# Side-chain replacements in a minibinder against a lipocalin-like protein

The target was a lipocalin-like domain-containing protein from Sphingobacteriaceae: MKKTLLLLMVCLGLACKKKTVNAEDDITKYSWPLQSATVSPALLINGQLETDFKTKSASQACLNHNYSIEFFKSGNFAFGSNGPLCDMISYKNATWVKNGSQITLNYGTGSSHTIQISGSVITDKYVFEQNNTTYTVTYIFTAKPK

The starting design was a 73-residue minibinder: EVREYSRAGARVRVEGDTAYADVTTKDKKRERLVFDLTKPASPAQAEGVDVFAVAQRYGDATVIRFYGADLAQ

Here is the predicted structure of the unmutated complex.
Amino acid sequence: MKKTLLLLMVCLGLACKKKTVNAEDDITKYSWPLQSATVSPALLINGQLETDFKTKSASQACLNHNYSIEFFKSGNFAFGSNGPLCDMISYKNATWVKNGSQITLNYGTGSSHTIQISGSVITDKYVFEQNNTTYTVTYIFTAKPK
Amino acid sequence: EVREYSRAGARVRVEGDTAYADVTTKDKKRERLVFDLTKPASPAQAEGVDVFAVAQRYGDATVIRFYGADLAQ
Repeated sequence: MKKTLLLLMVCLGLACKKKTVNAEDDITKYSWPLQSATVSPALLINGQLETDFKTKSASQACLNHNYSIEFFKSGNFAFGSNGPLCDMISYKNATWVKNGSQITLNYGTGSSHTIQISGSVITDKYVFEQNNTTYTVTYIFTAKPK
Repeated sequence: EVREYSRAGARVRVEGDTAYADVTTKDKKRERLVFDLTKPASPAQAEGVDVFAVAQRYGDATVIRFYGADLAQ
């Protein structure tokens, strides 16, 4: 009888499945390593057409050294890397605000950049123009438990 | 406003609507990239060097992203 009750209590505990962790419920509980960085259309760099901004250069593209975003409960964010960072100017007042599927990044006063989150994936896009062509850079970050 | 930032392999200076990045590659080439901050995003690259960068201004902050770069440490 006691063993049967203990087994039932254990089964009840096991039947309370762990909720599927949804990183967008609390982005501060995860690191967000870069999964991919691409440019479209292909960009001419040093005589070669390139689409992959993450793994370019055998000698260590900055995005290929565990480049990541981290969000702090303080309201700050930072980019990190185990190698050189791609971002060369200070963003000491870098803050974030999340509203649903949108995360707004503030690097200073007055201006912001919005990125998208869905489940465990953050998508960040920006555009630039060169030689009358508009290029889109797409970063994909995926949640990793700290 | 004039702001200067440095780290291994690069030195950045922002002067009004212009940013400069003096980069040193691992093969010890030195190049200057010049960015026009009146554009929403300003690309720059130097010929014959595998260094491409884009500068963007966000309020009182300027962000320069380097791609394909093999910068000295």

The binder's seventh strand paired with the target backbone at Cys86 and Met88. Its sixth strand lay against a largely aromatic target surface that included Phe53, Tyr107, Tyr126 and Phe128, and the loop between these strands reached the target's Thr109 and Ser111.

All structures and binding effects here were model predictions, and experiments might show otherwise. Each round altered the reference, meaning the best design so far, and was compared with it.

## Round 1: I64N

The binder's Ile64, in strand 7, shared a backbone hydrogen bond with the target's Met88. With asparagine there, the design came out far behind in the prediction and had no reliable pose. Asparagine suits strands less well than isoleucine and may have unsettled the pairing.

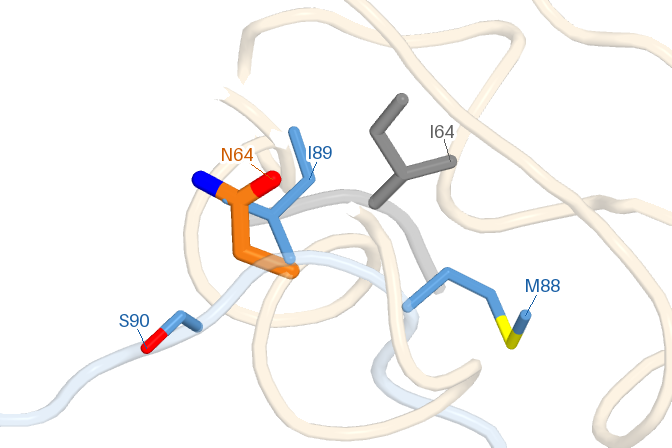
I64N overlaid on the earlier pose by target Met88, Ile89 and Ser90, with the old side chain gray, the new one orange and target residues blue. In every panel, a dashed line is a polar contact in that particular model; only those that persist from model to model count as bonds in the text.

## Round 2: R65L

Next along the strand, Arg65 rested against the target's Tyr126. The leucine variant was expected to be a much weaker binder, and no dependable complex emerged. The position probably needed arginine's reach and its flat, charged tip.

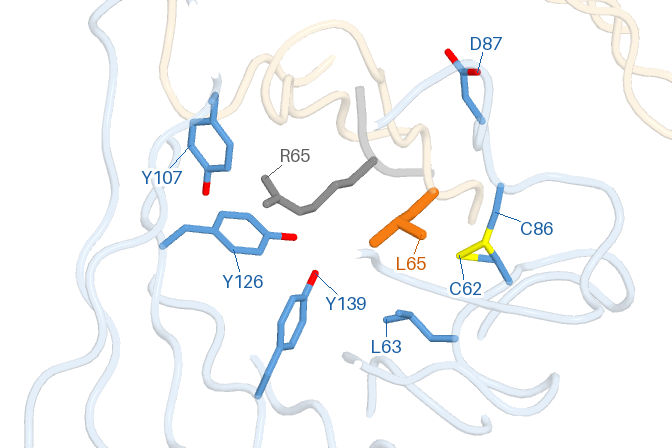
R65L with target Asp87, Tyr126 and Tyr139.

## Round 3: F52Y/G59Q/F66M

Phe52 in strand 6 contacted the target's Leu43, Ile45, Phe53 and Phe128. The loop residue Gly59 hydrogen-bonded to target Ser111, and Phe66 in strand 7 paired with target Cys86 while touching Met88. The prediction put this variant far behind, with its placement uncertain. A hydroxyl in a nonpolar patch, a crowded turn or the loss of a ring could each have contributed.

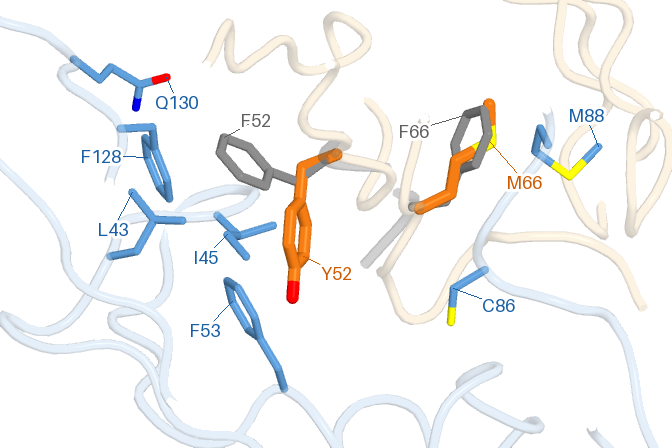
F52Y and F66M overlaid on the earlier pose, with target Ile45, Phe53, Met88 and Phe128.

## Round 4: G59W

Here Gly59, whose backbone bonded to the target's Ser111, was replaced alone. Much weaker binding was expected, and the binder found no convincing position. Glycine allows backbone angles that other residues resist, and the turn may have depended on them.

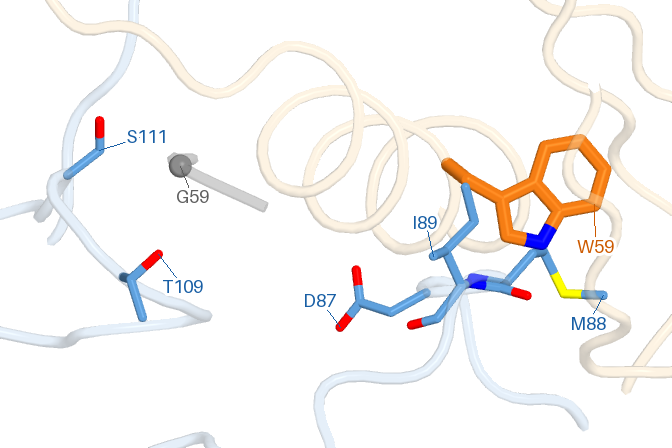
G59W overlaid on the earlier pose, with target Thr109 and Ser111.

## Round 5: P43N/V54I

Pro43 in strand 5 touched the target's Phe128 and Gln130, and Val54 in strand 6 touched its Tyr126 and Phe128. The pair came out behind in the prediction. Asn43 stayed on Phe128 and hydrogen-bonded to Gln130, Ile54 kept both aromatic neighbours, and the binder's Phe66 gained contact with target Cys86. These contacts did not explain the setback.

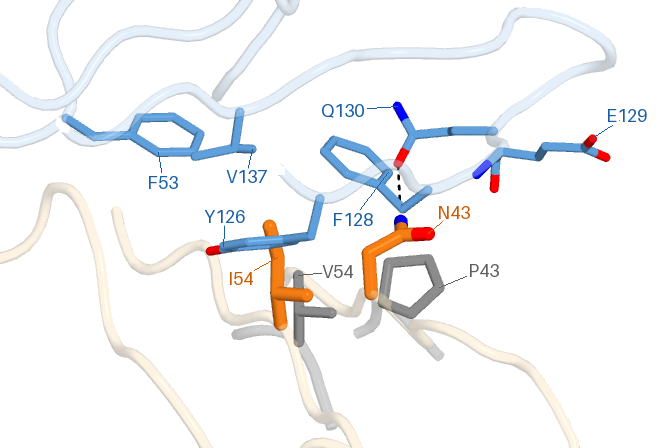
P43N and V54I with target Tyr126, Phe128 and Gln130.

## Round 6: Y5R

Tyr5 in strand 1 lay against the target's Ile89 and Ser90. The arginine variant was expected to be a stronger binder and became the reference. Arg5 only grazed the target's Leu85, Asp87, Met88 and Ile89, while the binder's Arg7 lost its contacts with Leu85 and Met88. A positive charge near Asp87 may have helped, but the contacts gave no clear reason.

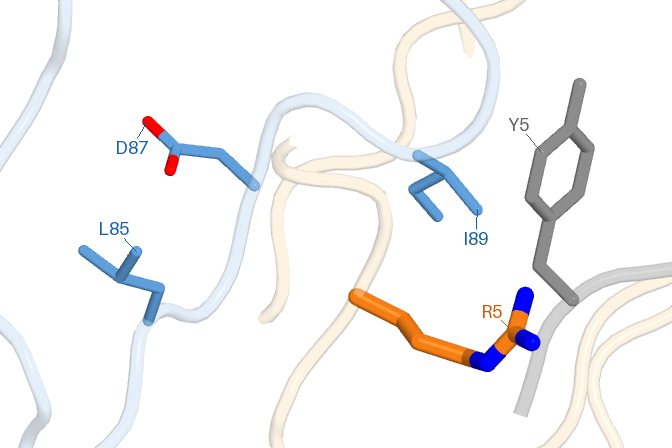
Y5R with target Leu85, Asp87 and Ile89, the old binder overlaid on the new pose.

## Round 7: A61L/D70K

Ala61 in strand 7 sat against the target's Tyr107, and Asp70 in the following loop brushed target Gln60. In the prediction, the variant came out far behind. Leu61 still met Tyr107, but Lys70 had no stable partner and the pose shifted. The binder's Asp60 lost its hold on target Thr109, and Thr62 its backbone bond to target Ser90. The bulkier leucine may have pushed this end of the strand away, although it was not tested alone.

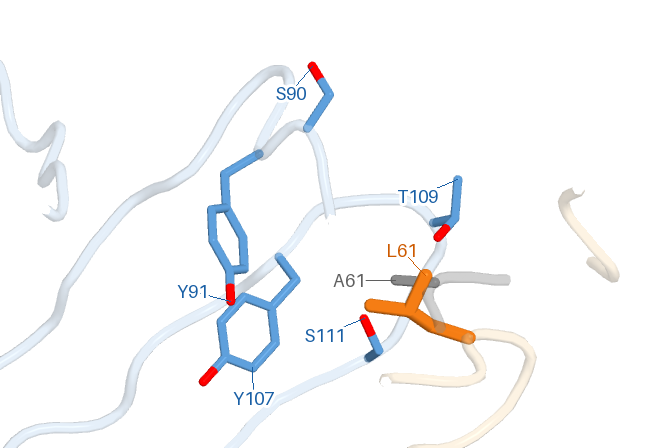
A61L with target Ser90, Tyr107 and Thr109.

## Round 8: D60Q/F66Y

The loop residue Asp60 hydrogen-bonded to the target's Thr109, and Phe66 paired with and leaned on target Cys86. A much weaker binder was expected, with no trustworthy pose. Glutamine's extra length may have spoiled the loop's bonds, or tyrosine's hydroxyl may have fitted poorly at the strand's end.

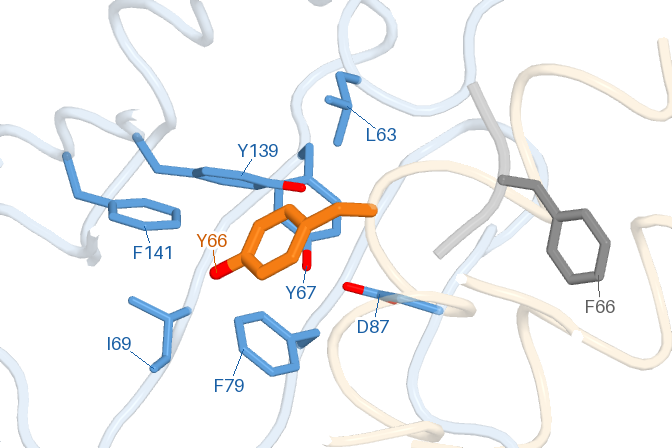
F66Y overlaid on the earlier pose, with target Leu63, Tyr67 and Asp87.

## Round 9: E1N/D50E/R65K

Glu1 had no lasting target contact, the loop residue Asp50 skimmed the target's Ile45 and Asn46, and Arg65 lay on its Asp87 and Tyr126. This combination fell behind in the prediction. In a shifted pose, Glu50 reached Asn46 and Lys65 moved to target Cys86 and Tyr139. The binder's Arg7 gained a salt bridge to Asp87, but Tyr58 and Asp60 lost contacts with target Ser111 and Thr109, respectively. Charge alone may not have been enough at position 65, though the other replacements clouded that inference.

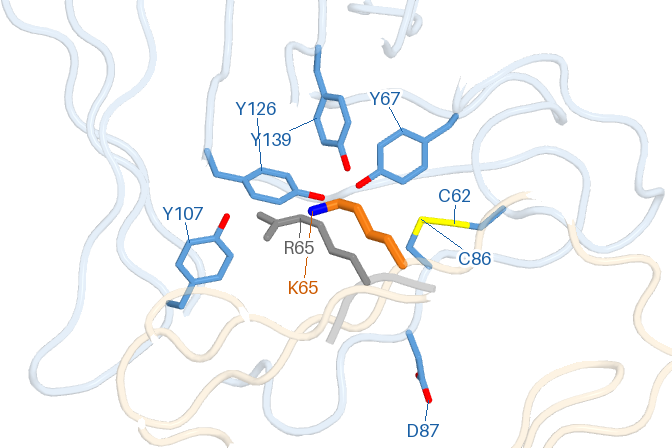
R65K with target Cys86, Asp87, Tyr126 and Tyr139.

## Round 10: A41L

Ala41, in a loop, touched the target's Phe128. Leucine was expected to make a much weaker binder, and the complex could not be modelled with confidence. There was probably room for only a small side chain against the ring.

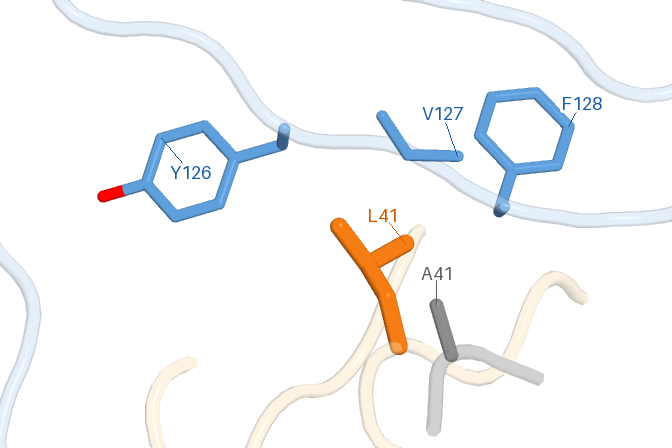
A41L with target Tyr126, Val127 and Phe128.

## Round 11: K26F/D50I

Of these two loop residues, Lys26 contacted the target's Gln60 and Asp50 lay just within reach of its Ile45 and Asn46. The design came out far behind in the prediction. Both new side chains only brushed the same partners. Although the binder's Phe52 and Arg65 gained contacts with target Phe53 and Tyr139, respectively, Thr62 lost its hydrogen bond to target Ser90. Exchanging charges for hydrophobic groups that found little to cover may have been costly.

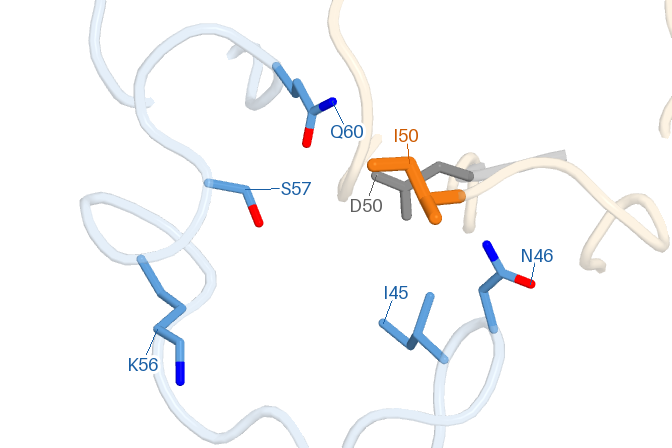
D50I with target Ile45, Asn46 and Gln60.

## Round 12: D50E/Y58E

Asp50 was marginal to the target's Ile45 and Asn46, whereas Tyr58 in strand 6 covered its Tyr107, Ser111, Ser112 and His113 and made a backbone bond to Ser111. The two glutamates left the design far behind in the prediction, without a credible pose. D50E had been part of a milder loss in round 9, so removal of the ring at position 58 was the likelier cause.

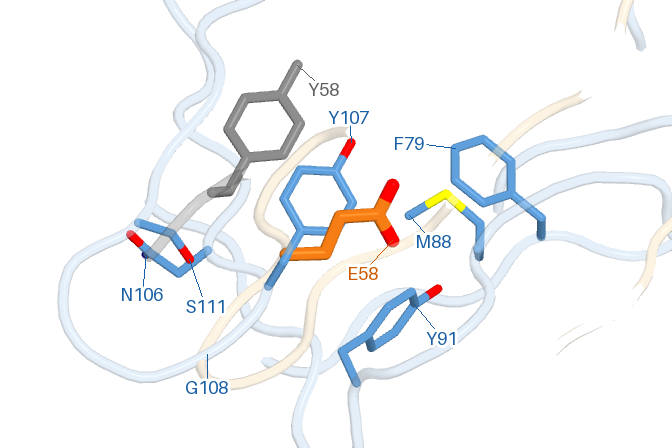
Y58E overlaid on the earlier pose, with target Tyr107 and Ser111.

## Round 13: V2L/R65S

Val2 in strand 1 made no consistent target contact, while Arg65 lay against the target's Asp87 and Tyr126. The variant was expected to bind much more weakly, and its docking was unresolved. Serine was probably too short to fill arginine's place, though V2L was not tested separately.

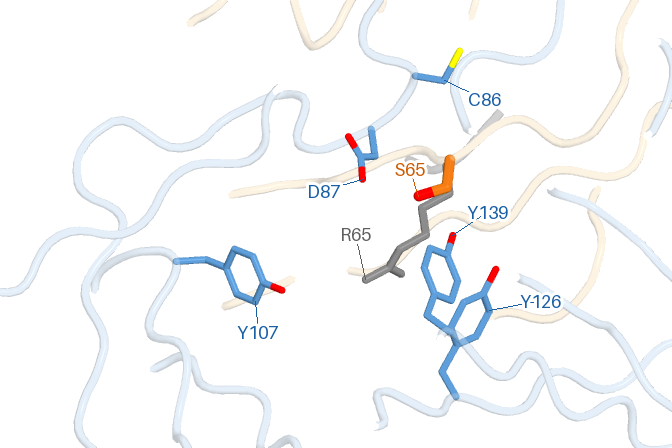
R65S overlaid on the earlier pose, with target Asp87 and Tyr126.

## Round 14: G59Y

In the current reference, Gly59 lightly touched the target's Thr109, Gly110 and Ser111. Tyrosine came out far behind in the prediction and yielded no reliable complex. Together with the tryptophan and glutamine variants, this suggested that the turn could not accommodate a sizeable side chain.

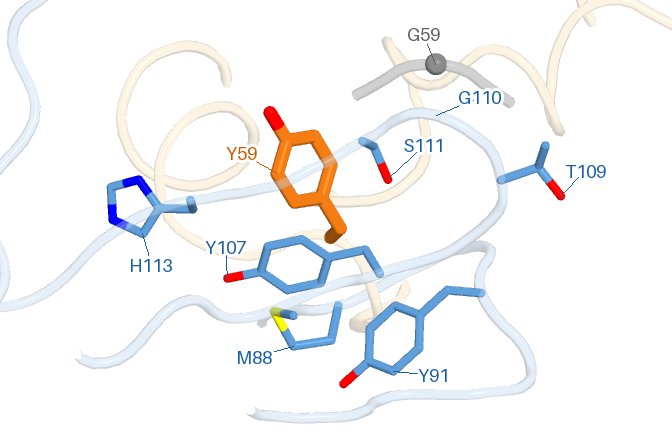
G59Y overlaid on the earlier pose, with target Thr109, Gly110 and Ser111.

## Round 15: F52M/D60L

Phe52 nestled among the target's Leu43, Ile45 and Phe128, and Asp60 hydrogen-bonded to its Thr109. Expected binding was much weaker, and no pose was well supported. Methionine lacks a rigid ring and leucine's side chain cannot hydrogen-bond, so either replacement could have been responsible.

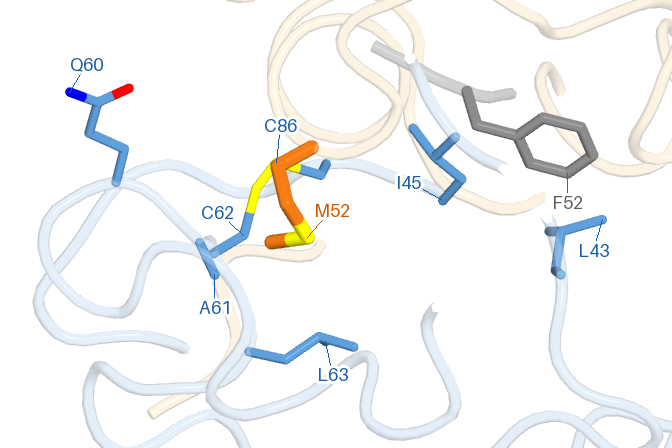
F52M overlaid on the earlier pose, with target Leu43 and Ile45.

## Round 16: Q45P/G68F

Gln45 in strand 5 grazed the target's Leu44, Ile45 and Asn46, and the loop residue Gly68 had no regular partner. The prediction placed the variant behind. Pro45 just reached target Gln130, while Phe68 settled against target Ile45, Glu50, Phe53 and Lys56. The pose shifted, and the binder's Tyr58 and Asp60 again lost contacts with target Ser111 and Thr109. The new packing apparently did not make up for this, and proline may also have distorted its strand.

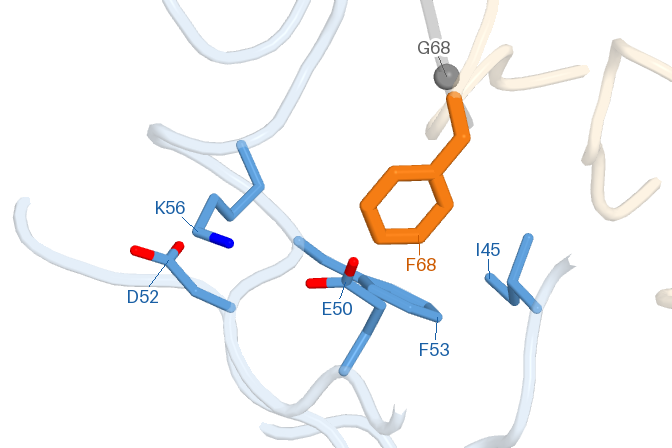
G68F with target Ile45, Glu50, Phe53 and Lys56.

## Round 17: R3E/A61M/R65I

Arg3 in strand 1 skirted the target's Leu85, Met88, Ile89 and Tyr91. Ala61 touched target Tyr107, and Arg65 touched target Asp87 and Tyr126. This was expected to be a much weaker binder, and its position remained uncertain. The result fitted earlier losses on enlarging Ala61 or removing Arg65, without singling out any replacement.

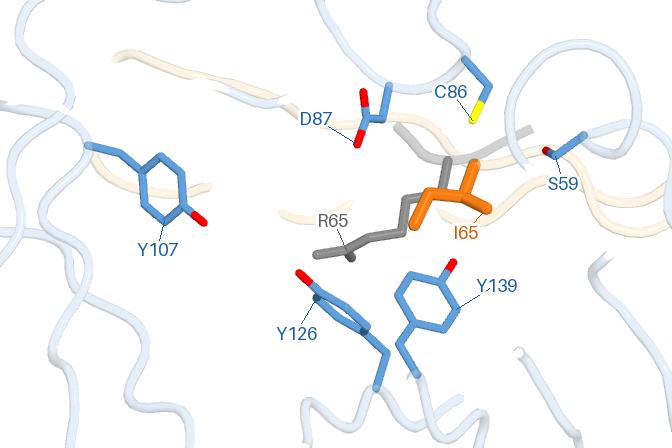
R65I with target Asp87, Tyr126 and Tyr139.

## Round 18: Y58F/V63R

Tyr58 lay across the target's Tyr107 and Ser111 to His113, and Val63 in strand 7 contacted its Met88 and Tyr107. The variant came out ahead in the prediction and became the reference. Phe58 kept the contacts with Tyr107, Ser112 and His113, suggesting that the hydroxyl was dispensable. Arg63 formed a salt bridge with target Asp87, hydrogen-bonded to target Tyr67 and ran alongside target Phe79 and Ile89. The binder's Arg65 also gained a salt bridge to target Asp124, although Asp60 lost some packing on target Thr109. Pairing the target's acidic groups plausibly drove the gain, but neither replacement was isolated.

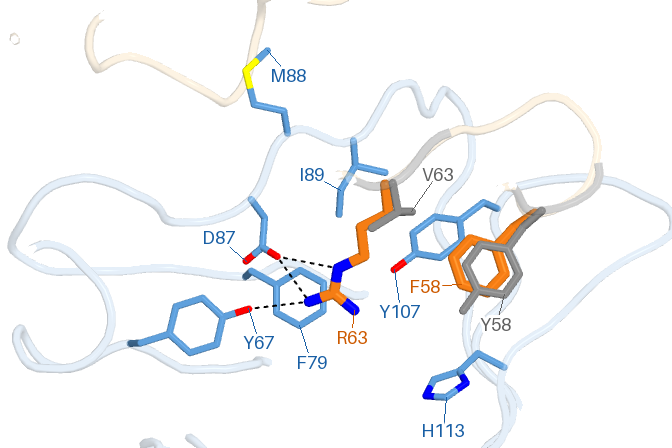
Y58F and V63R with target Tyr67, Phe79, Asp87, Tyr107 and His113.

## Round 19: E31Y/V49S/A69P

Glu31 in strand 4 had no steady partner on the target. In the loops, Val49 brushed target Asn46 and Ala69 shared a backbone hydrogen bond with target Ala58. A stronger binder was expected, and all three replacements were kept. Tyr31 still made no stable contact, Ser49 grazed target Ile45 and Asn46, and Pro69 gave up the bond and lightly touched target Gln60 and Cys62. Elsewhere, the binder's Ala10 and Val23 closed onto target Met88, and Asp60 gained a backbone bond with target Thr109. The benefit therefore seemed indirect, perhaps from proline stiffening its loop, and could not be assigned to one replacement.

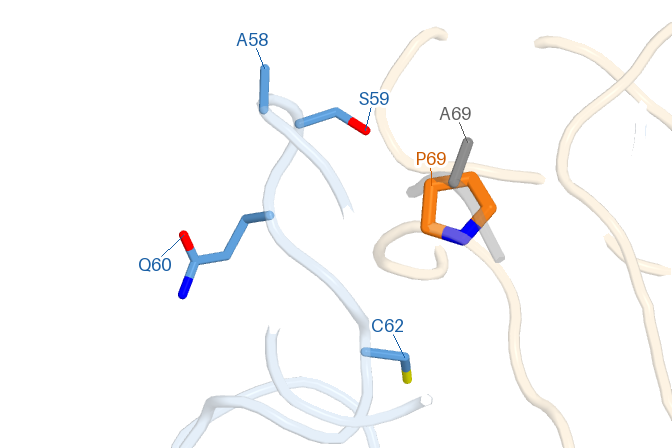
A69P with target Ala58, Gln60 and Cys62.

## The best design and the target's preferences

The best design carried Y5R/E31Y/V49S/Y58F/V63R/A69P and came out far ahead of the start in the prediction, with a confidently modelled interface: EVRERSRAGARVRVEGDTAYADVTTKDKKRYRLVFDLTKPASPAQAEGSDVFAVAQRFGDATRIRFYGPDLAQ

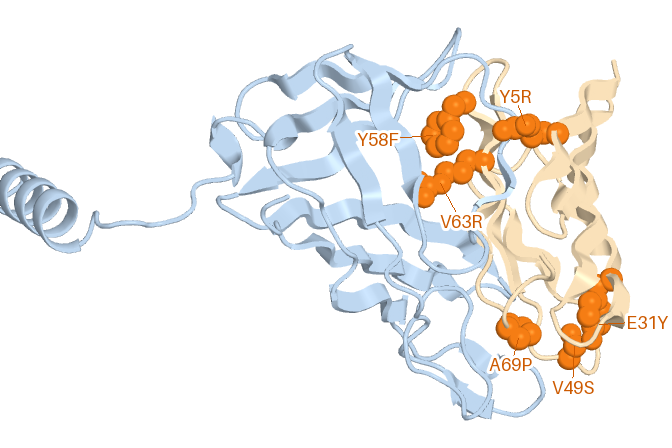
The final complex, with the target pale blue, the binder pale orange and side chains that differ from the start as orange spheres.

The predictions favored a binder strand that paired through positions 62, 64 and 66 with the target's Ser90, Met88 and Cys86, and that kept the strand-forming isoleucine at 64. They favored arginines at 63 and 65, whose long side chains could lie along aromatic rings and reach target Asp87 and Asp124. Arginine was also preferred to tyrosine at 5.

Aromatic side chains carried much of the modelled packing: Phe52 at target Leu43, Ile45, Phe53 and Phe128, Phe58 at target Tyr107 and His113, and Phe66 at target Cys86 and Met88. The binder's Tyr67, which was never varied, hydrogen-bonded to target Tyr126 and Tyr139. Close approaches appeared to need small residues, namely Ala41, Gly59 and Ala61, with Asp60 securing the loop to target Thr109.

The predictions disfavored bulk at those tight positions, replacements for Arg65, and changes that gained peripheral contacts while loosening the hold on target Ser90, Thr109 or Ser111. The evidence was most direct at binder positions 5, 41, 59, 64 and 65, which were each changed alone.